The target was a DUF86 domain-containing protein from Lentisphaerota.

Target sequence: MNRDLDRIDHMLLSIEKILTITAVPYDEFMKSFEKQDAASLNFAILGEAAGRLSDEFRAGHPEIPWSSMIGMRNVLIHDYIKTDYRFIWEAAKKNLPSLKTELLKIRKSLS

Starting nanobody, numbered sequentially along the chain: QVQLVESGGGVVQAGGSLRLSCAASGSIPGIFLMAWYRQAPGNVRRLVAAIMVDWEPANYEDSVRGRFTISRDNAENTVSLQMNSLKPEDTAIYYCNVKKPKRDLRESEDSWGQGTQVTVSS

This is the structural model for those sequences.
């Protein structure tokens, strides 16, 4: 069993959930505490899975914004800044599509 | 360790503008968040604006949204705060802050600048 593959799959699943949750109009997302909480949870799961990969694995894939994923999880869990769901929305729309593409390439190389 | 040096503070009339700058040096790798906080006399330090290093977006306190813009220069490891349409209630000491993960990656550590005074007169 490949633990790195499992962690990449957890990351991809969390990304898919966030993209699905944010596949609604902006105003609908901003009015839905359920979608807001679900997206935030999945960003935290994403960063947790990224943090569980080894230092060596992350260093081998510098194209992936590891620090941002891990940092986002820490922001969301520790409330370093007041949660702004506009922030969550923008990260989902601006950053996750390219991250998904890069993680799929890595997944393919592991299988 | 990260060292932070702020500049750009001063005295300005209401409606005016200032640009704060903060240069980071030292242990730069791993920084994921750069921010500006402010502390008015007799109050607690509060977040003004924050920006993720590799990701959009930026986050703003509601009272400054639309008036202040946080930006980062990755080449110079500098974070800036453009403050427009300044009001007397913006008077405070402004502090630069960065966060990077601790060894366990589940906790983070802060680095702080010494602060720069912004005074907005009526």
């Amino acid at each position: 069993m490949n633990r790195d593959l499992d962690r990449i799959d957890h990351m991809l699943l969390s990304i898919e959930k966030i993209l699905t949750i944010t596949a609604v109009p902006y105003d609908e997302f901003m009015k839905s505490f359920e979608k807001q909480d679900a997206a935030s949870l999945n960003f935290a799961i994403l960063g947790e899975a990224a943090g569980r990969l080894s230092d060596e694995f992350r260093a081998g894939h510098p194209e992936i914004p590891w620090s941002s994923m891990i940092g986002m999880r820490n922001v969301l869990i520790h409330d370093y800044i007041k949660t702004d769901y506009r922030f969550i929305w923008e990260a989902a729309k601006k950053n996750l599509p390219s991250l998904k593409t890069e993680l799929l390439k890595i997944r393919k190389s592991l299988s | 360790q990260v060292q932070l040096v702020e500049s750009g503070g001063g005295v300005v009339q209401a409606g005016g503008s200032l640009r704060l700058s903060c240069a980071a040096s030292g242990s730069i790798p791993g920084i994921f968040l750069m921010a500006w906080y402010r502390q008015a006399p007799g109050n607690v330090r509060r977040l003004v604006a924050a920006i993720m290093v590799d990701w959009e977006p930026a986050n703003y306190e509601d009272s400054v949204r639309g008036r202040f813009t946080i930006s980062r220069d990755n080449a110079e490891n500098t974070v800036s705060l453009q403050m427009n349409s300044l009001k007397p209630e913006d008077t405070a000491i402004y502090y630069c802050n960065v966060k990077k993960p601790k060894r366990d990656l589940r906790e983070s550590e802060d680095s702080w600048g010494q602060g720069t005074q912004v005074t907005v007169s009526s």

All structures and effects on binding described here were predicted, and none was measured.

## Trial 1: N59->K and S108->G

Together, N59->K in CDR2 and S108->G in CDR3 scored below the starting design, which remained the baseline. K59 turned a hydrogen bond with target D84 into a salt bridge. G108, however, gave up the serine's hydrogen bonds and packing with target Y80, holding target N74 only through its backbone, and binder L105 lost its packing. These losses probably outweighed any benefit from the charge pair.

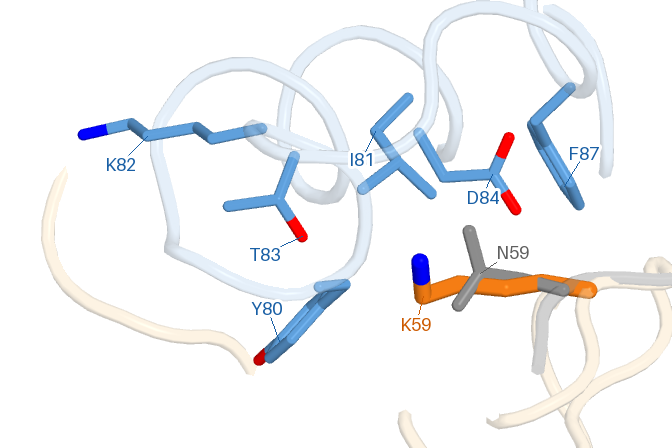
N59->K near target I81, D84 and F87, with the old side chain in gray, the new one in orange and target residues in blue. Throughout, dashed lines are the polar contacts of just the one model drawn; the description keeps to bonds found in a majority of the models.

## Trial 2: F32->Y

The CDR1 change F32->Y left computed binding about level and was not kept. Both rings lay against target S67 and G71, but the tyrosine touched target V75 in place of Y80. Its added hydroxyl found no hydrogen-bond partner on the target.

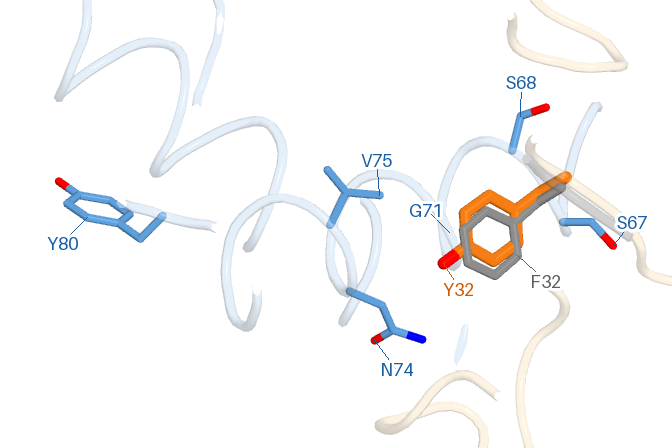
F32->Y among target S67, G71, V75 and Y80.

## Trial 3: G30->Y and S108->I

Pairing G30->Y in CDR1 with S108->I gave a predicted loss. Where the glycine had only grazed target S67, Y30 hydrogen-bonded to target R58. I108 rested against target N74 and Y80 but lacked the serine's hydrogen bonds to them, suggesting that packing alone was a poor substitute.

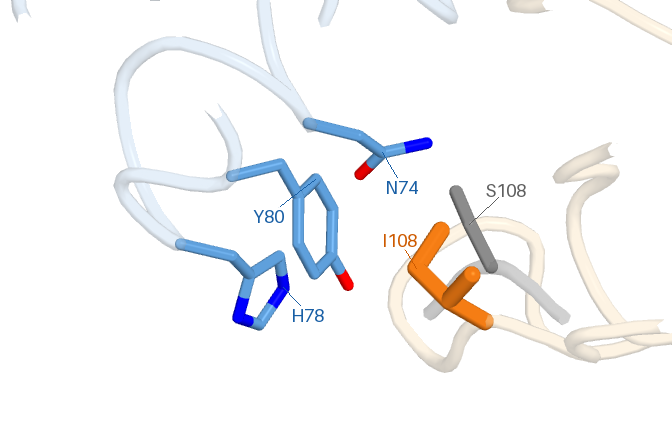
S108->I beside target N74, H78 and Y80.

## Trial 4: S108->D

On its own, S108->D was computed to be favorable and entered the baseline. The aspartate kept side-chain hydrogen bonds to target N74 and Y80 and added packing against N74, although the backbone bond to Y80 disappeared. Elsewhere, binder D62 gained a salt bridge to target K82. A compact hydrogen-bond acceptor plausibly suited the target's amide and phenol groups.

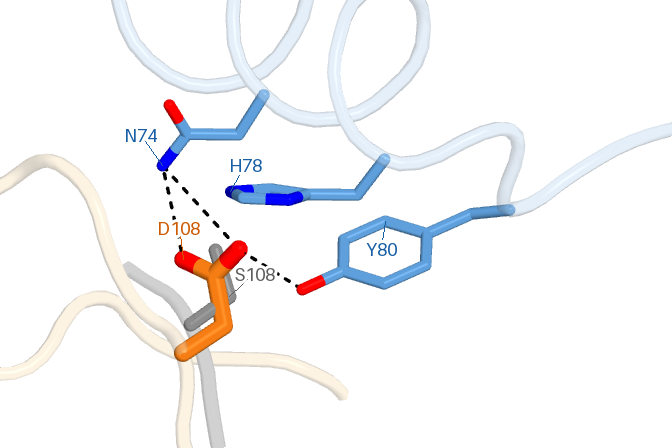
S108->D with target N74, H78 and Y80.

## Trial 5: A58->R and D108->W

Computed binding went down sharply with A58->R in CDR2 and D108->W. Binder position 58 had little target contact before or after. W108 lay against target H78 and Y80 and hydrogen-bonded to the latter, but left target N74, while binder R106 lost its backbone bond to H78. The indole may have been too bulky for this polar site.

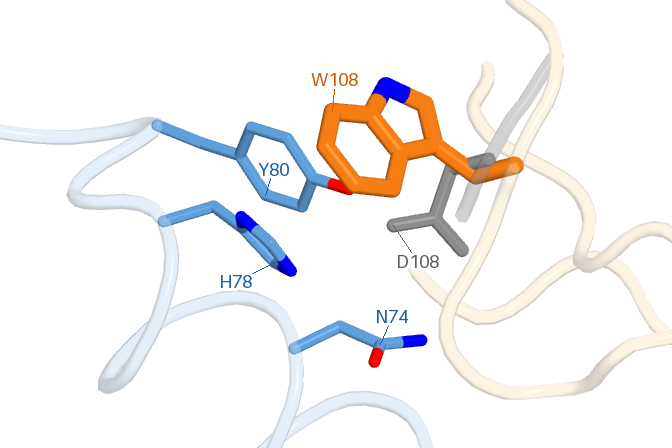
D108->W next to target N74, H78 and Y80.

## Trial 6: D54->G and D108->S

With D54->G in CDR2 and the reversion D108->S, the design ranked alongside the baseline, and neither change was adopted. G54 lost the aspartate's contact with target P65 and backbone bond to target S68, whereas S108 still hydrogen-bonded to target N74 and Y80. New packing by binder F32, L33 and M52 may have offset the losses.

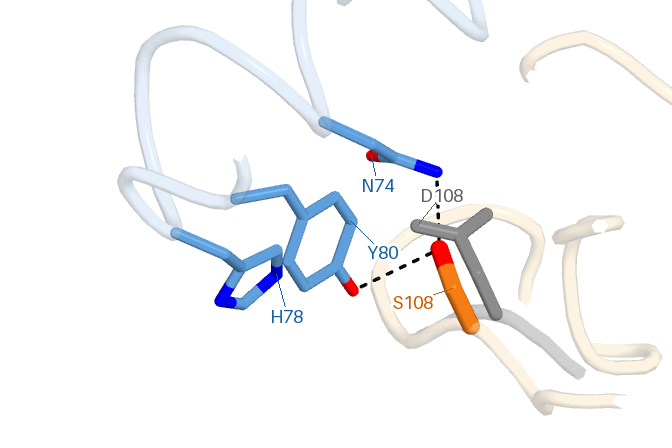
D108->S beside target N74, H78 and Y80.

## Trial 7: E56->P and D108->T

The combination of E56->P in CDR2 and D108->T ranked worse than the baseline. E56 had only skimmed target K94 and N95, and the proline settled against target F87. T108 held on to target Y80 but released N74. That missing bond was a possible cause, as was the constraint proline places on a loop.

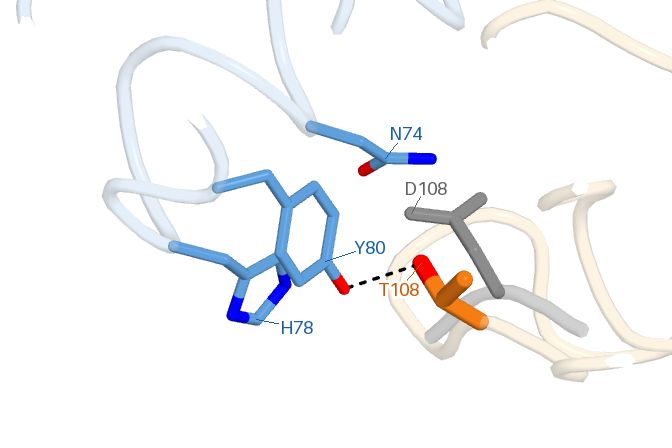
D108->T near target N74, H78 and Y80.

## Trial 8: D54->E and P57->T

The CDR2 changes D54->E and P57->T produced a predicted gain, and both were carried forward. Longer by one methylene, E54 stayed against target P65 while hydrogen-bonding to the backbone of target S67 and S68 and to the S68 hydroxyl. Neighboring binder W55 gained contact with target L96. T57 covered target F87, E90 and A91 just as the proline had. The contacts pointed to the glutamate's reach, although neither change was tested alone.

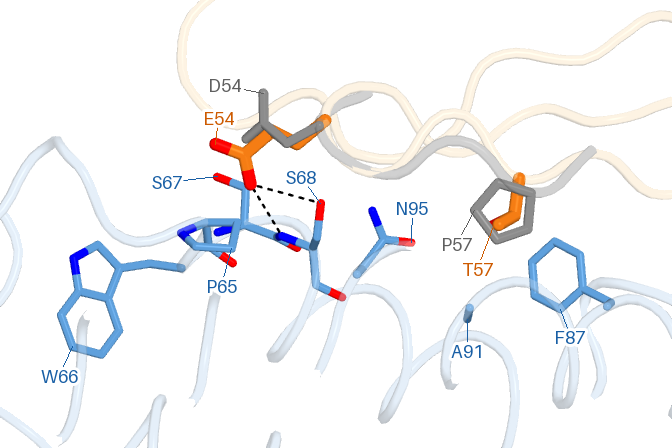
D54->E and P57->T with target P65, S67, S68, F87 and A91.

## Trial 9: N59->T and P101->L

With N59->T in CDR2 and P101->L in CDR3, computed binding went up, making this the new baseline. T59 preserved the hydrogen bond to target D84 and the contacts with I81 and F87, and now also packed against D84. Unlike the proline, which had made no stable contact, L101 reached target S67 and I70. Either change could have helped by burying more surface.

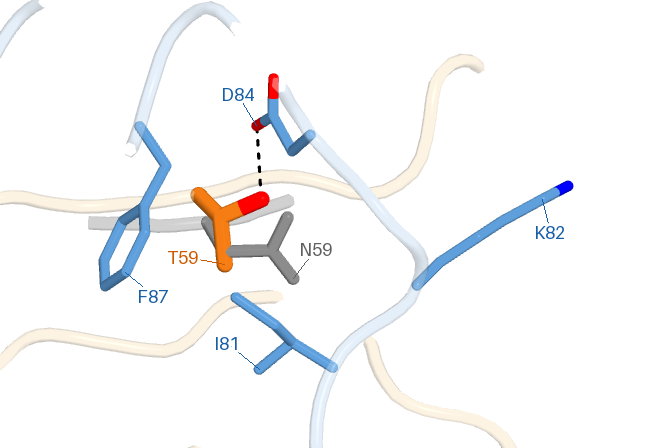
N59->T among target I81, K82, D84 and F87.

## Trial 10: R106->V and D108->Y

The CDR3 pair R106->V and D108->Y scored far below the baseline. V106 lost the arginine's salt bridge to target E48 and backbone bond to target H78. Y108 leaned on H78 without the aspartate's bonds to target N74 and Y80, and binder L105 lost its backbone bond to N74. The loop appeared to have shed its polar anchoring.

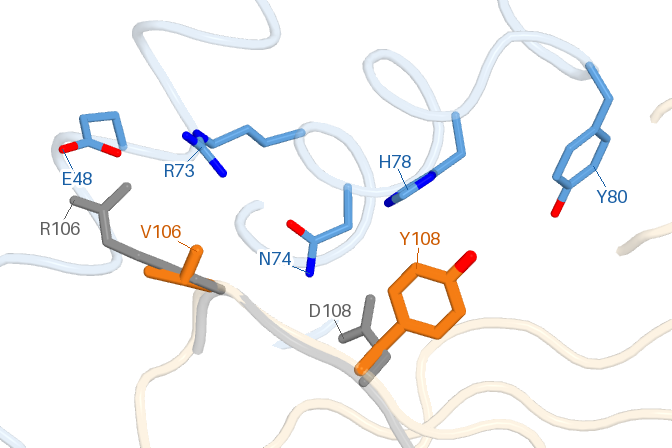
R106->V and D108->Y with target E48, R73, N74, H78 and Y80.

## Trial 11: W55->F

In CDR2, W55->F was computed to be roughly neutral, and the baseline retained tryptophan. The smaller ring no longer reached target F43, A91 or L96, but still met target P65, S68, M69, M72 and N95, with the backbone hydrogen bonds intact. Filling the center of this largely nonpolar pocket seemed sufficient.

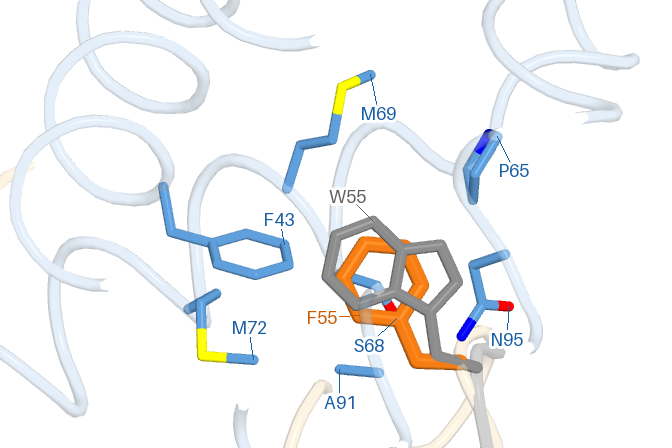
W55->F among target F43, P65, M69, M72 and A91.

## Trial 12: G30->L and D108->N

Combining G30->L with D108->N brought a large predicted loss. L30, like the glycine, scarcely met target S67. N108 stayed bonded to target N74 but lost Y80, and binder L47 and M52 shed packing elsewhere. Asparagine is close to aspartate in size, so the carboxylate may have mattered, though replacing a flexible glycine could also have strained CDR1.

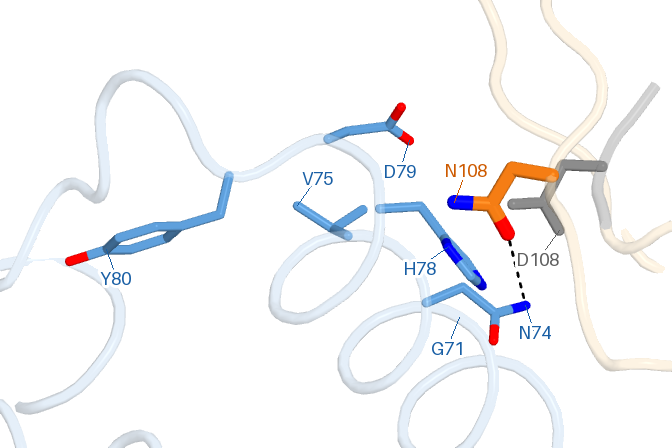
D108->N near target N74, V75, H78 and Y80.

## Trial 13: T57->H and L105->Q

T57->H with the CDR3 change L105->Q was computed to be unfavorable. H57 added contact with target K94 and a hydrogen bond to target N95, but binder W55 lost its own backbone bond to N95. Q105 kept target I70 and lost G51, perhaps because a polar amide suited that surface less well than leucine.

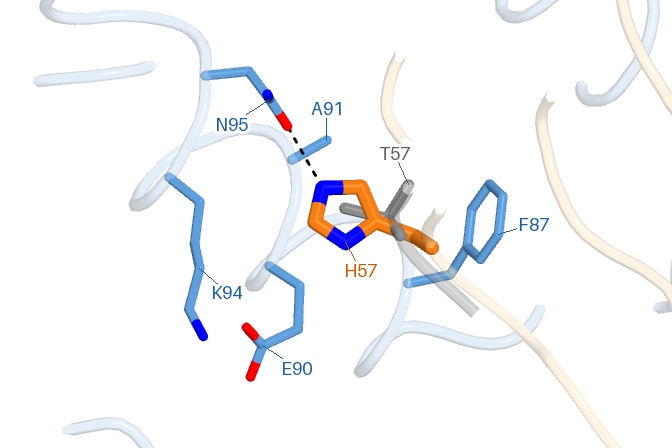
T57->H beside target F87, E90, A91, K94 and N95.

## Trial 14: L33->T

The single CDR1 change L33->T ranked worse than the baseline. The leucine had only brushed target V75 and Y80, and the threonine brushed V75 alone. Such marginal contacts did not explain the result.

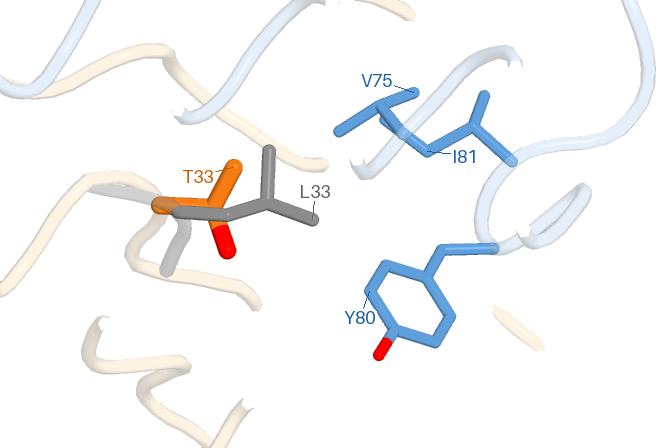
L33->T near target V75, Y80 and I81.

## Trial 15: V53->Y and D108->S

When V53->Y in CDR2 accompanied D108->S, computed binding went down. Both valine and tyrosine made only glancing contact with target S68. In contrast to trial 6, S108 bonded to neither target N74 nor Y80, and binder W55 and T59 also lost contacts. Serine's hold on this site apparently depended on the rest of the design.

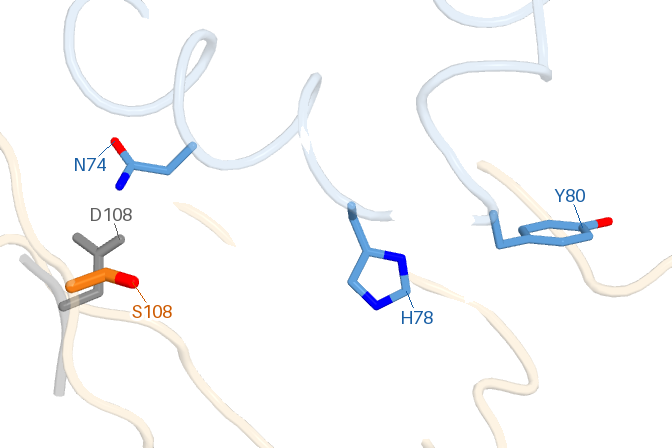
D108->S with target N74, H78 and Y80.

## Trial 16: F32->L and T57->D

The design carrying F32->L and T57->D ranked far worse than the baseline. The phenylalanine had spanned target S67, G71, V75 and Y80, of which leucine kept only G71. D57 formed a salt bridge with target K94 and a hydrogen bond to N95, but left target E90, while binder E54 and W55 lost backbone bonds. Reduced CDR1 packing and a disturbed CDR2 could both have contributed.

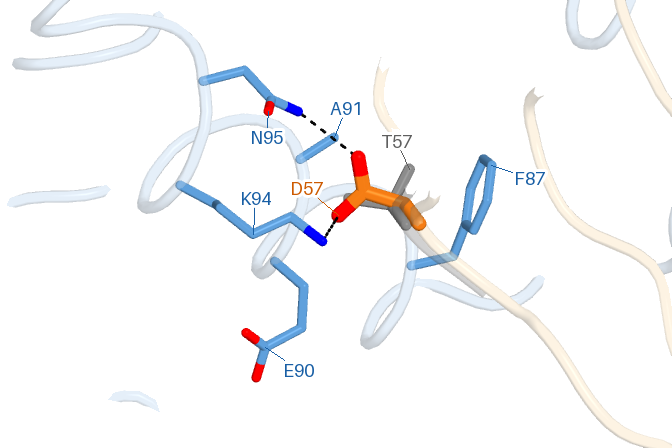
T57->D among target F87, E90, A91, K94 and N95.

## Trial 17: L33->Y and E54->H

L33->Y and E54->H together scored below the baseline. Y33 made firmer contact with target Y80 than the leucine had. H54 still touched target P65 but lost the glutamate's hydrogen bonds to S67 and S68, probably because an imidazole could not reproduce the geometry of a flexible carboxylate.

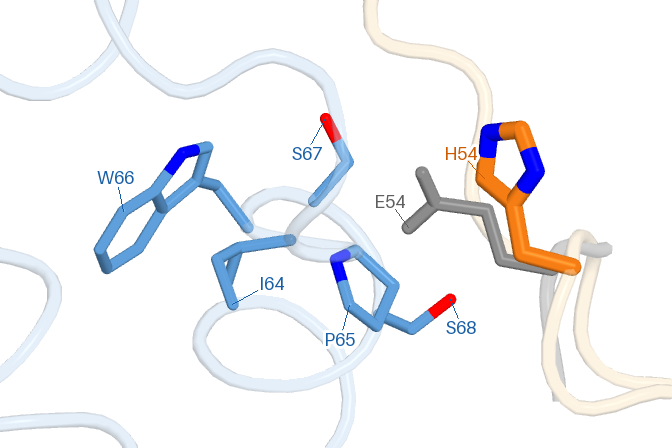
E54->H beside target P65, S67 and S68.

## The final design and the target's preferences

The best design came from trial 9 and carried D54->E, P57->T, N59->T, P101->L and S108->D. Its computed binding was far better than that of the start, and its interface was predicted with confidence.

Final sequence: QVQLVESGGGVVQAGGSLRLSCAASGSIPGIFLMAWYRQAPGNVRRLVAAIMVEWETATYEDSVRGRFTISRDNAENTVSLQMNSLKPEDTAIYYCNVKKLKRDLREDEDSWGQGTQVTVSS

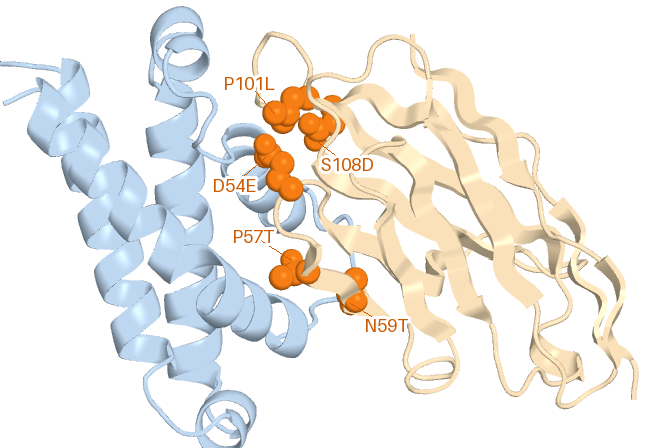
The final complex, with the target in pale blue, the binder in pale orange and side chains that differ from the start as orange spheres.

In the binder's CDR2, the predictions favored glutamate at 54 to hydrogen-bond with target S67 and S68, and tryptophan or phenylalanine at 55 against target M69 and M72. Compact threonines at 57 and 59 suited the surface around target F87. In CDR3, they favored leucines at 101 and 105 against target I70, arginine at 106 opposite target E48, and aspartate at 108 bridging target N74 and Y80. CDR1 did best with an aromatic ring at 32 and leucine at 33. Many of these preferences rested on paired changes, and only the gain from D108 was isolated.

The predictions argued against threonine at 33 and, less directly, against leucine at 32, histidine at 54, histidine or aspartate at 57, glutamine at 105 and removal of the arginine at 106. The most consistent warning concerned binder position 108: every design in which it lost hydrogen bonding to target N74 or Y80 ranked worse than its baseline.